# Tuning a minibinder against a Wphvirus DNA binding protein

The surface this binder covers is mostly helical and rich in acidic side chains, with an aromatic tyrosine at one end. It belongs to a DNA binding protein from Wphvirus, and the sequence used may represent a single domain.

Target sequence: MIRAEAAKEITIESRLDEKNINLCDVDSHLEYLIKNAAENGKNELKITQDQMKNCEGLFNCCHDRILRNVLRERYESMGYQVRFNRDNRYKLSDLILNWG

Starting 91-residue minibinder: QSAKQKEEIYKLTVKNYGKEDKRLNKILKKNAKKLSKEKRKEARRIVRKLRKGIKKLLKTKDKKARSKALRQLRRALRRNGVLSANYLISN

Here is the predicted structure of the unmutated complex.
């Protein structure tokens, strides 16, 4: 019998493949934005839905319930506080990464 | 996005693919005895494709050629990069 953790990993890999997402590309895009924000004295990065479109992988992860949680766990393991905010119509409005 | 921004993201992209190569090699070495012969072959093939793609990115100076090389690496890894080391060692 397959373990639940292994089944979860298969689901995540299947969704990443289906949506053509590479997490290294997402990391690189966010790392640039984080460094830029930190160099300007900020302790957080706020990415609007429009800005997510500058990185297709990020946009697609943020608009998939399972992959949002993958991003949260990934960046929390790196020390960030991660939030996904919604607007008054309950649509994703922004992603926040905080390191202060 | 400015040309400076695109260049910095490109440098980070190459760095992060290099980190993924190192991570995969560590997992493969740690778990070599647990992997089937077929899974070991598949994992080595993925790592070779990743390394080949990274070397091409490092040698390529022309912006159009770099974009093409990056698209080719992403496409190749899309079919095989889904097979992360964790996926390969799960039964």
């Amino acid at each position: 019998m397959i373990r639940a953790e292994a089944a979860k990993e298969i689901t995540i890999e299947s969704r990443l493949d289906e949506k053509n997402i590479n997490l290294c590309d997402v990391d690189s895009h966010l790392e640039y934005l984080i460094k830029n924000a930190a160099e300007n004295g900020k302790n957080e990065l706020k990415i609007t839905q429009d800005q997510m479109k500058n990185c297709e992988g990020l946009f697609n992860c943020c608009h998939d319930r399972i992959l949002r949680n993958v991003l949260r766990e990934r960046y929390e393991s790196m020390g960030y506080q991660v939030r996904f905010n919604r607007d008054n119509r309950y649509k994703l409005s922004d992603l926040i990464l905080n390191w202060g | 996005q400015s040309a400076k921004q695109k260049e910095e993201i490109y440098k980070l992209t190459v760095k992060n693919y290099g980190k993924e190569d190192k991570r995969l090699n560590k997992i493969l070495k740690k778990n070599a005895k647990k992997l089937s012969k077929e899974k070991r072959k598949e994992a080595r093939r993925i790592v070779r494709k990743l390394r080949k793609g990274i070397k091409k990115l490092l040698k390529t100076k022309d912006k159009k050629a770099r974009s093409k090389a990056l698209r080719q690496l992403r496409r190749a890894l899309r079919r095989n990069g889904v097979l992360s080391a964790n996926y390969l060692i799960s039964n």

At the outset, the binder's first helix lies along target Cys24, Ser28, Glu31 and Tyr32. Its third helix reaches target Asn20 and Asp25, and its tail loop meets target Glu13. Each design is made from, and compared with, the current lead, the best design so far. All structures and outcomes here are computed, not measured.

## 1. I9N and L12M

Applied to this binder, I9N and L12M are predicted to be highly detrimental to binding. In the starting helix 1, Ile9 rests against target Tyr32, while Leu12 lies over target Ser28, Glu31 and Tyr32, with a backbone hydrogen bond to Ser28. The variant cannot be placed with confidence. Polar asparagine and flexible methionine may cover the tyrosine ring poorly, but their effects cannot be separated. The starting design stays.

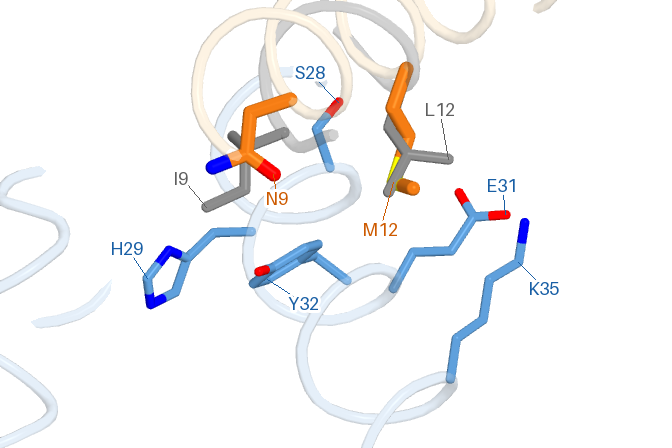
I9N and L12M near target Ser28, Glu31 and Tyr32, with old side chains gray, new ones orange and target residues blue. Each close-up shows one of several predicted models, with close polar atoms joined by dashes; the text counts only contacts that most of the models share.

## 2. Q5M

With Q5M, predicted binding holds steady. Binder Gln5, in helix 1, leans on target Tyr32, and methionine does the same. Both are long and unbranched, so this contact may depend little on a polar tip. The swap is not kept.

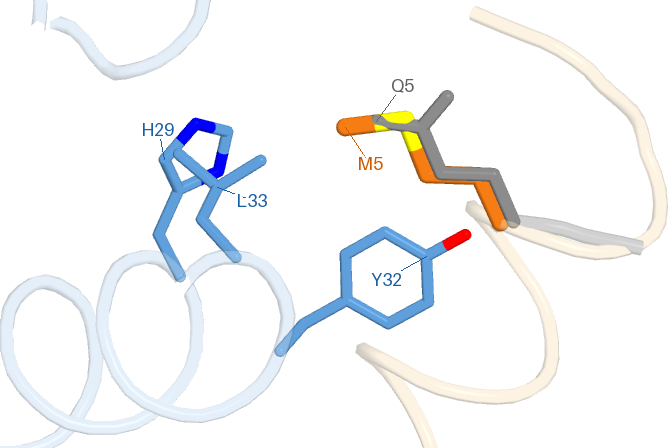
Q5M beside target His29, Tyr32 and Leu33.

## 3. Q5L and S84T

Owing to Q5L and S84T, the modelled complex weakens. Binder Gln5 touches target Tyr32, and Ser84 in the tail hydrogen-bonds to target Glu13; the variant has no reliable pose. Both swaps add branching close to the backbone, which could hinder either contact. The pair is dropped.

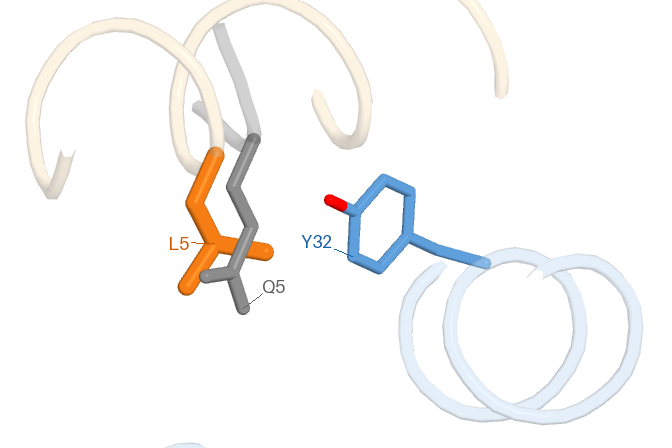
Q5L beside target Tyr32.

## 4. T13Q and N16H

T13Q and N16H give a binder predicted to be better than the current lead. Both sit in helix 1. Gln13 keeps the threonine's backbone hydrogen bond to target Ser28, settles against that residue and adds a hydrogen bond to target Asp25. His16 gives up the asparagine's bond to Ser28 but keeps one to target Glu31, and its ring lies against target Cys24, Asp27 and Ser28. Binder Tyr17 also gains contact with Asp25.

Larger polar side chains plausibly suit this stretch by covering more surface while still donating hydrogen bonds to its acids. Both swaps enter the current lead.

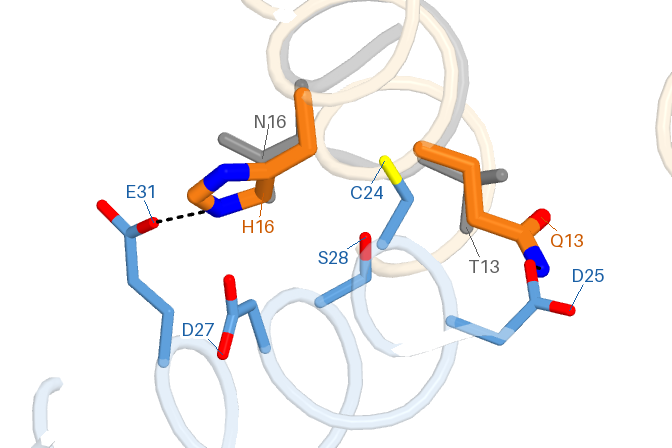
T13Q and N16H among target Cys24, Asp25, Asp27, Ser28 and Glu31.

## 5. L12Y and N86Q

L12Y and N86Q are predicted to harm binding severely. Binder Tyr12 still meets target Glu31 and Tyr32 and hydrogen-bonds to target Lys35, but it loses the leucine's hold on Ser28. In the tail, Gln86 only grazes target Glu9, where asparagine had no stable contact.

The binder shifts. New contacts form near its ends, but Gln13 loses its bonds to target Asp25 and Ser28, and His16 leaves target Cys24. The bulkier ring may be displacing helix 1. Neither swap is kept.

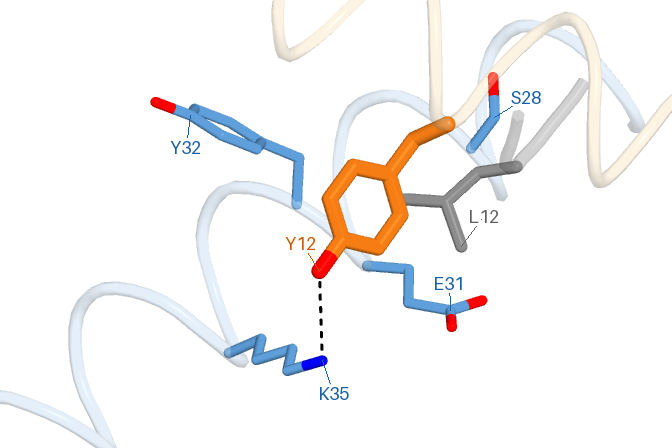
L12Y near target Ser28, Glu31, Tyr32 and Lys35.

## 6. L35F

With L35F, predicted binding improves. This binder loop position has no lasting contact with the target as either leucine or phenylalanine, so the contacts do not explain the gain. An effect on the binder's own fold is possible. Phe35 joins the current lead.

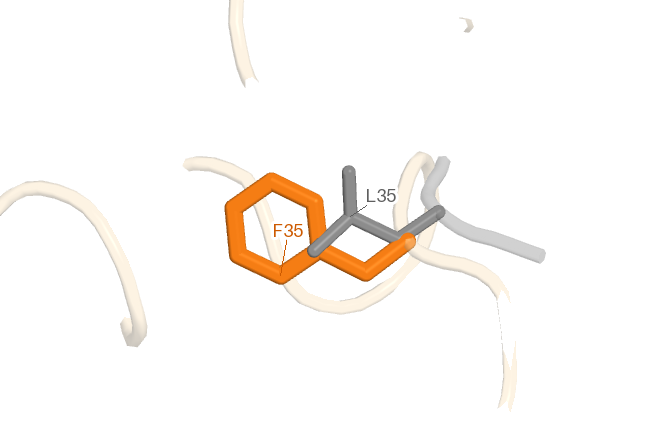
L35F, with no target residue close enough to draw.

## 7. R74V and R78Y

Owing to R74V and R78Y, the modelled complex weakens sharply. In the current lead, these helix 3 arginines form salt bridges with target Asp25 and Asp17, respectively. The variant adopts a different pose: Val74 meets target Leu23 and Cys24, while Tyr78 lies against target Leu23, Val70 and their neighbours and hydrogen-bonds to Asp27. The new packing apparently cannot replace positive charge on this acidic surface. The arginines stay.

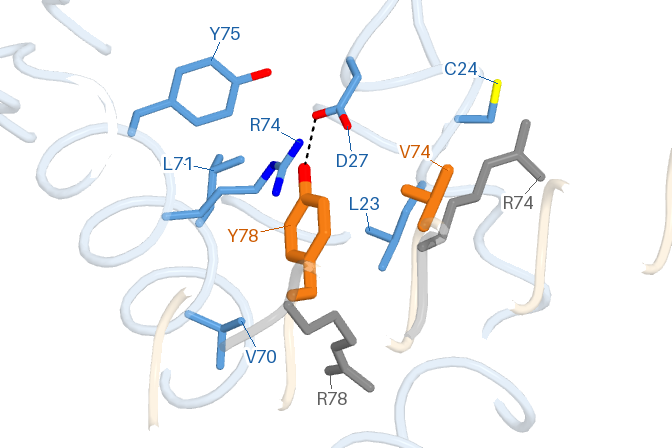
R74V and R78Y near target Leu23, Cys24, Asp27 and Val70, with the old binder laid onto the new pose.

## 8. L12A and L88Y

L12A and L88Y give a binder predicted to be far poorer than the current lead. Alanine removes most of the binder side chain covering target Ser28, Glu31 and Tyr32, and tyrosine replaces a tail leucine that only brushes target Glu9. No dependable pose emerges, and the pair is discarded.

Methionine, tyrosine and alanine at binder position 12 have all accompanied large predicted losses. That suggests a close fit for leucine, although each came with another swap.

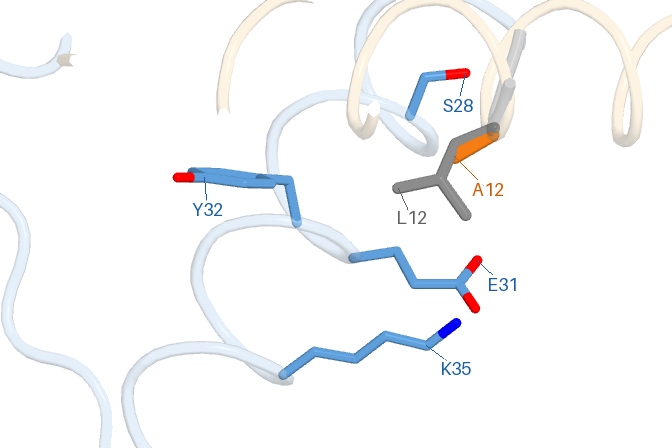
L12A near target Ser28, Glu31, Tyr32 and Lys35, with the variant laid onto the earlier design's pose.

## 9. I89V

Applied to this binder, I89V is predicted to be neutral. Ile89 in the tail rests on target Ile2, Ala6 and Ile10, whereas the shorter valine holds no consistent contact. That hydrophobic packing therefore seems to contribute little. The current lead is unchanged.

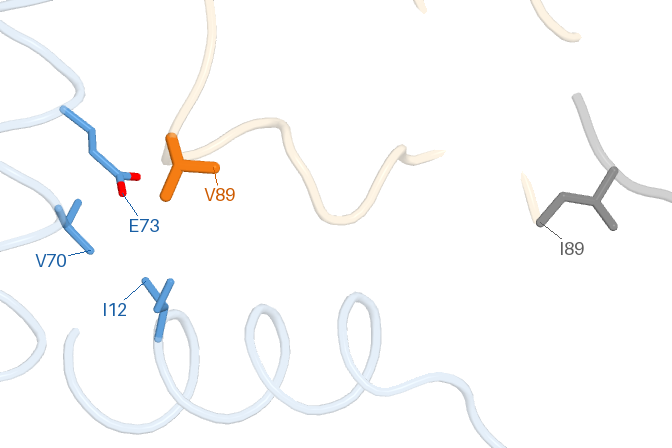
I89V with target Ile12, Val70 and Glu73, the old binder laid onto the new pose.

## 10. A85S and L88F

With A85S and L88F, predicted binding improves. Both original tail residues merely skim the target around Glu9. Now Ser85 meets target Glu5, and Phe88 nestles against target Ile12, Glu13, Leu16 and Leu23, with a backbone hydrogen bond to target Arg74. An aromatic ring is a natural match for this largely hydrophobic patch, though the two swaps are not tested apart.

The pose shifts too. In helix 3, Lys63 reaches target Asp25, Ser67 hydrogen-bonds to target Asn22 and Arg71 meets target Asp17, while binder Arg74 gives up its salt bridge to Asp25. This becomes the current lead.

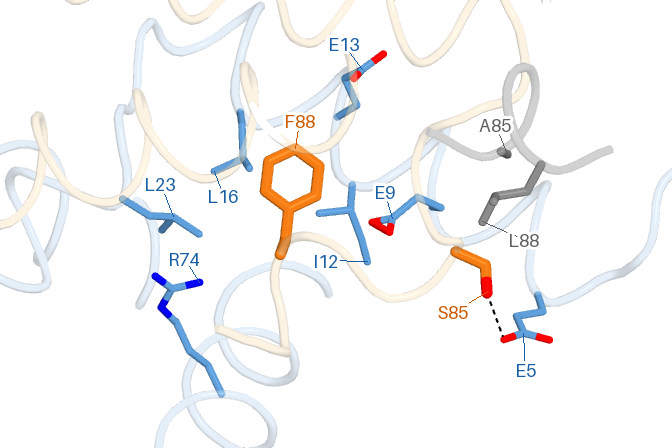
A85S and L88F near target Glu5, Ile12, Leu16 and Leu23, with the old binder laid onto the new pose.

## 11. K68Q and N91Q

Owing to K68Q and N91Q, the modelled complex weakens. Position 68 in helix 3 has no regular target contact either way. At the binder's C-terminus, Asn91 hydrogen-bonds to target Arg74, and glutamine does not.

The pose shifts, adding hydrogen bonds from binder Tyr17 and Ser84, but Ser67 releases target Asn22 and binder Arg74 loses contacts with target Glu13 and Asp17. A less well seated helix 3 may explain the decline. Both swaps are dropped.

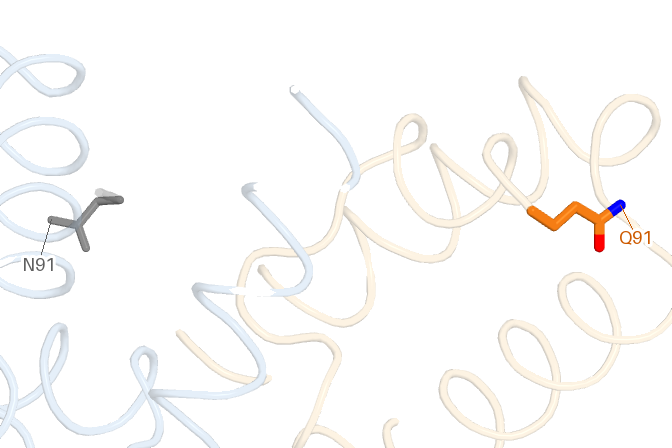
N91Q, with the old binder laid onto the new pose and no target residue close enough to draw.

## 12. L83Y

L83Y gives a binder predicted to be much poorer than the current lead. The tail leucine makes no sustained contact, while tyrosine reaches target Ala6 and Ile10. Meanwhile, binder Arg75 loses its salt bridge to target Glu13, and Arg78 loses its bridge to Glu9 and its packing against Glu13. The added contact seems to come at the expense of more valuable charge pairs. Leu83 stays.

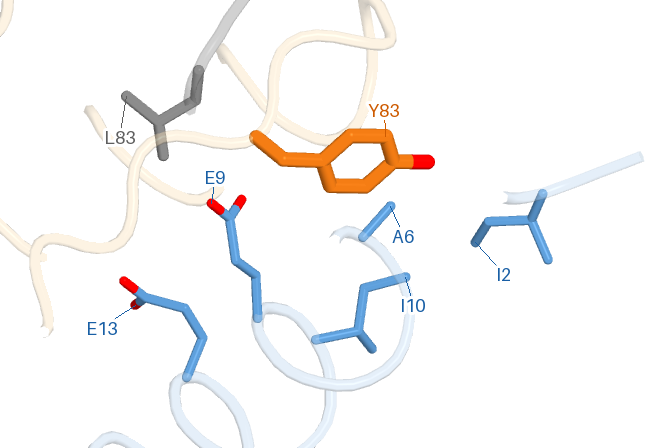
L83Y near target Ala6, Glu9, Ile10 and Glu13.

## 13. K64E and N91Q

K64E and N91Q are predicted to be detrimental to binding. Binder position 64, in helix 3, stays clear of the target, and Gln91 only brushes target Arg74 and Met78 in place of the asparagine's hydrogen bond. Binder Ser67 again releases target Asn22, and binder Arg74 loses its hold on target Glu13.

This design shares N91Q with design 11, but both also remove a lysine facing an acidic partner protein, so either change could be responsible. Neither is kept.

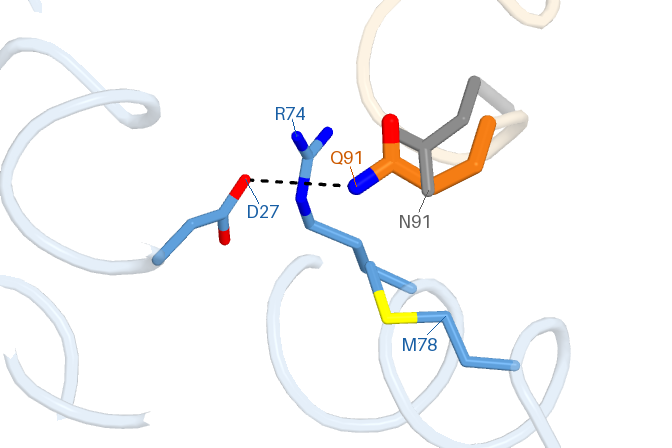
N91Q near target Asp27, Arg74 and Met78.

## 14. R66Y

With R66Y, predicted binding improves. Neither side chain at this helix 3 position holds a contact with the target. Binder Gln13 even loses its packing against target Ser28, and Asn91 its hydrogen bond to target Arg74. The contacts leave the gain unexplained, but they suggest that the Asn91 bond is dispensable. Tyr66 enters the current lead.

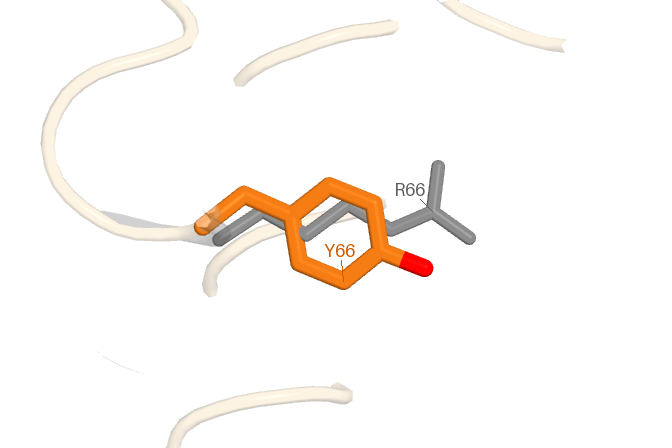
R66Y, with no target residue close enough to draw.

## 15. Q13V and S67G

After Q13V and S67G, the modelled complex holds about as well as before. Binder Val13 keeps the backbone hydrogen bond to target Ser28 but cannot make the glutamine's bond to Asp25. Gly67 loses the serine's bond to target Asn22, which binder Tyr17 now hydrogen-bonds instead. These side-chain bonds appear replaceable or modest in value. The current lead stands.

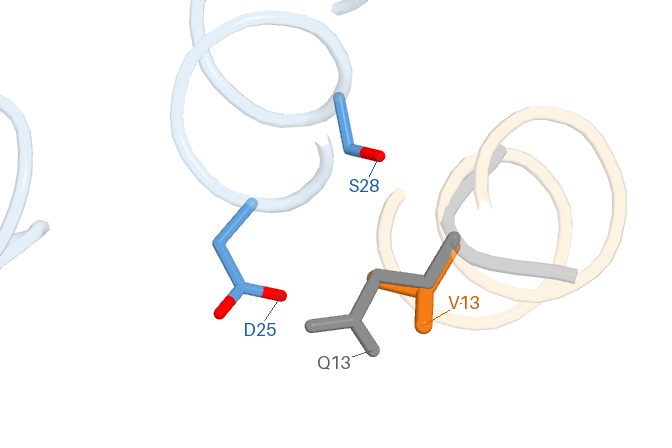
Q13V beside target Asp25 and Ser28.

## 16. L50V

L50V gives a binder predicted to be on par with the current lead. This helix 2 position has no steady target contact before or after, and the smaller hydrophobic side chain seems tolerated. The swap is not kept.

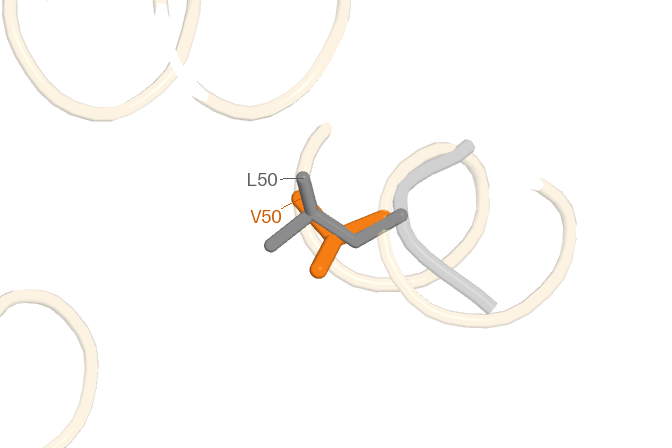
L50V, with no target residue close enough to draw.

## 17. I89S

Applied to this binder, I89S is predicted to be neutral. In the current lead, the tail's Ile89 lies against target Glu73 and makes a backbone hydrogen bond to Ser77. Serine instead hydrogen-bonds to Glu73 and pairs backbone to backbone with target Arg74. As with valine earlier, the side chain here seems to matter little. Ile89 stays.

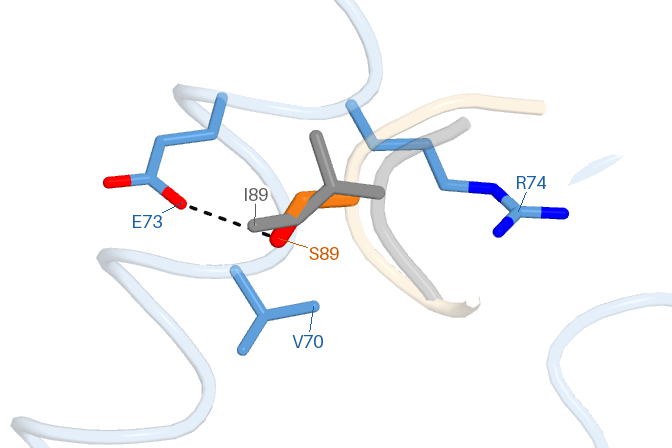
I89S near target Val70, Glu73 and Arg74.

## The resulting binder

The best design overall is design 14, which carries T13Q, N16H, L35F, R66Y, A85S and L88F and is predicted to bind far better than the start.

Final sequence: QSAKQKEEIYKLQVKHYGKEDKRLNKILKKNAKKFSKEKRKEARRIVRKLRKGIKKLLKTKDKKAYSKALRQLRRALRRNGVLSSNYFISN

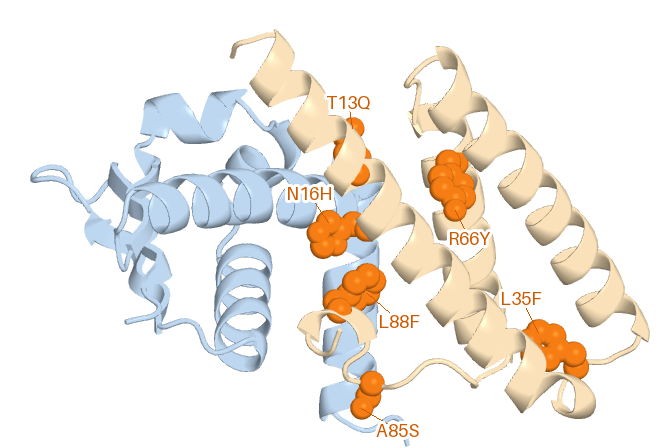
The final complex, with the target pale blue, the binder pale orange and side chains that differ from the start as orange spheres.

## What this target wants from a binder

Along helix 1, the predictions favor aliphatic side chains against target Tyr32, with isoleucine at binder position 9 and especially leucine at 12. Beside them, they favor polar residues such as His16, Tyr17 and the more replaceable Gln13 over the target's Cys24 to Glu31 stretch.

On helix 3, they favor positive charge: binder Arg74, Arg75 and Arg78 pair with the acidic run of target Glu9, Glu13 and Asp17, and Lys63 pairs with Asp25. In the tail, they favor Phe88, introduced alongside Ser85, against target Ile12, Leu16 and Leu23, while position 89 is permissive. Phe35 and Tyr66 help in the predictions without any steady target contact.

The predictions argue against replacing Leu12, removing Arg74 and Arg78 together, or placing tyrosine at binder position 83. More tentatively, they disfavor pairing N91Q with the loss of a helix 3 lysine. On this surface, new packing is not expected to pay when it costs the helix 1 fit or the arginine salt bridges.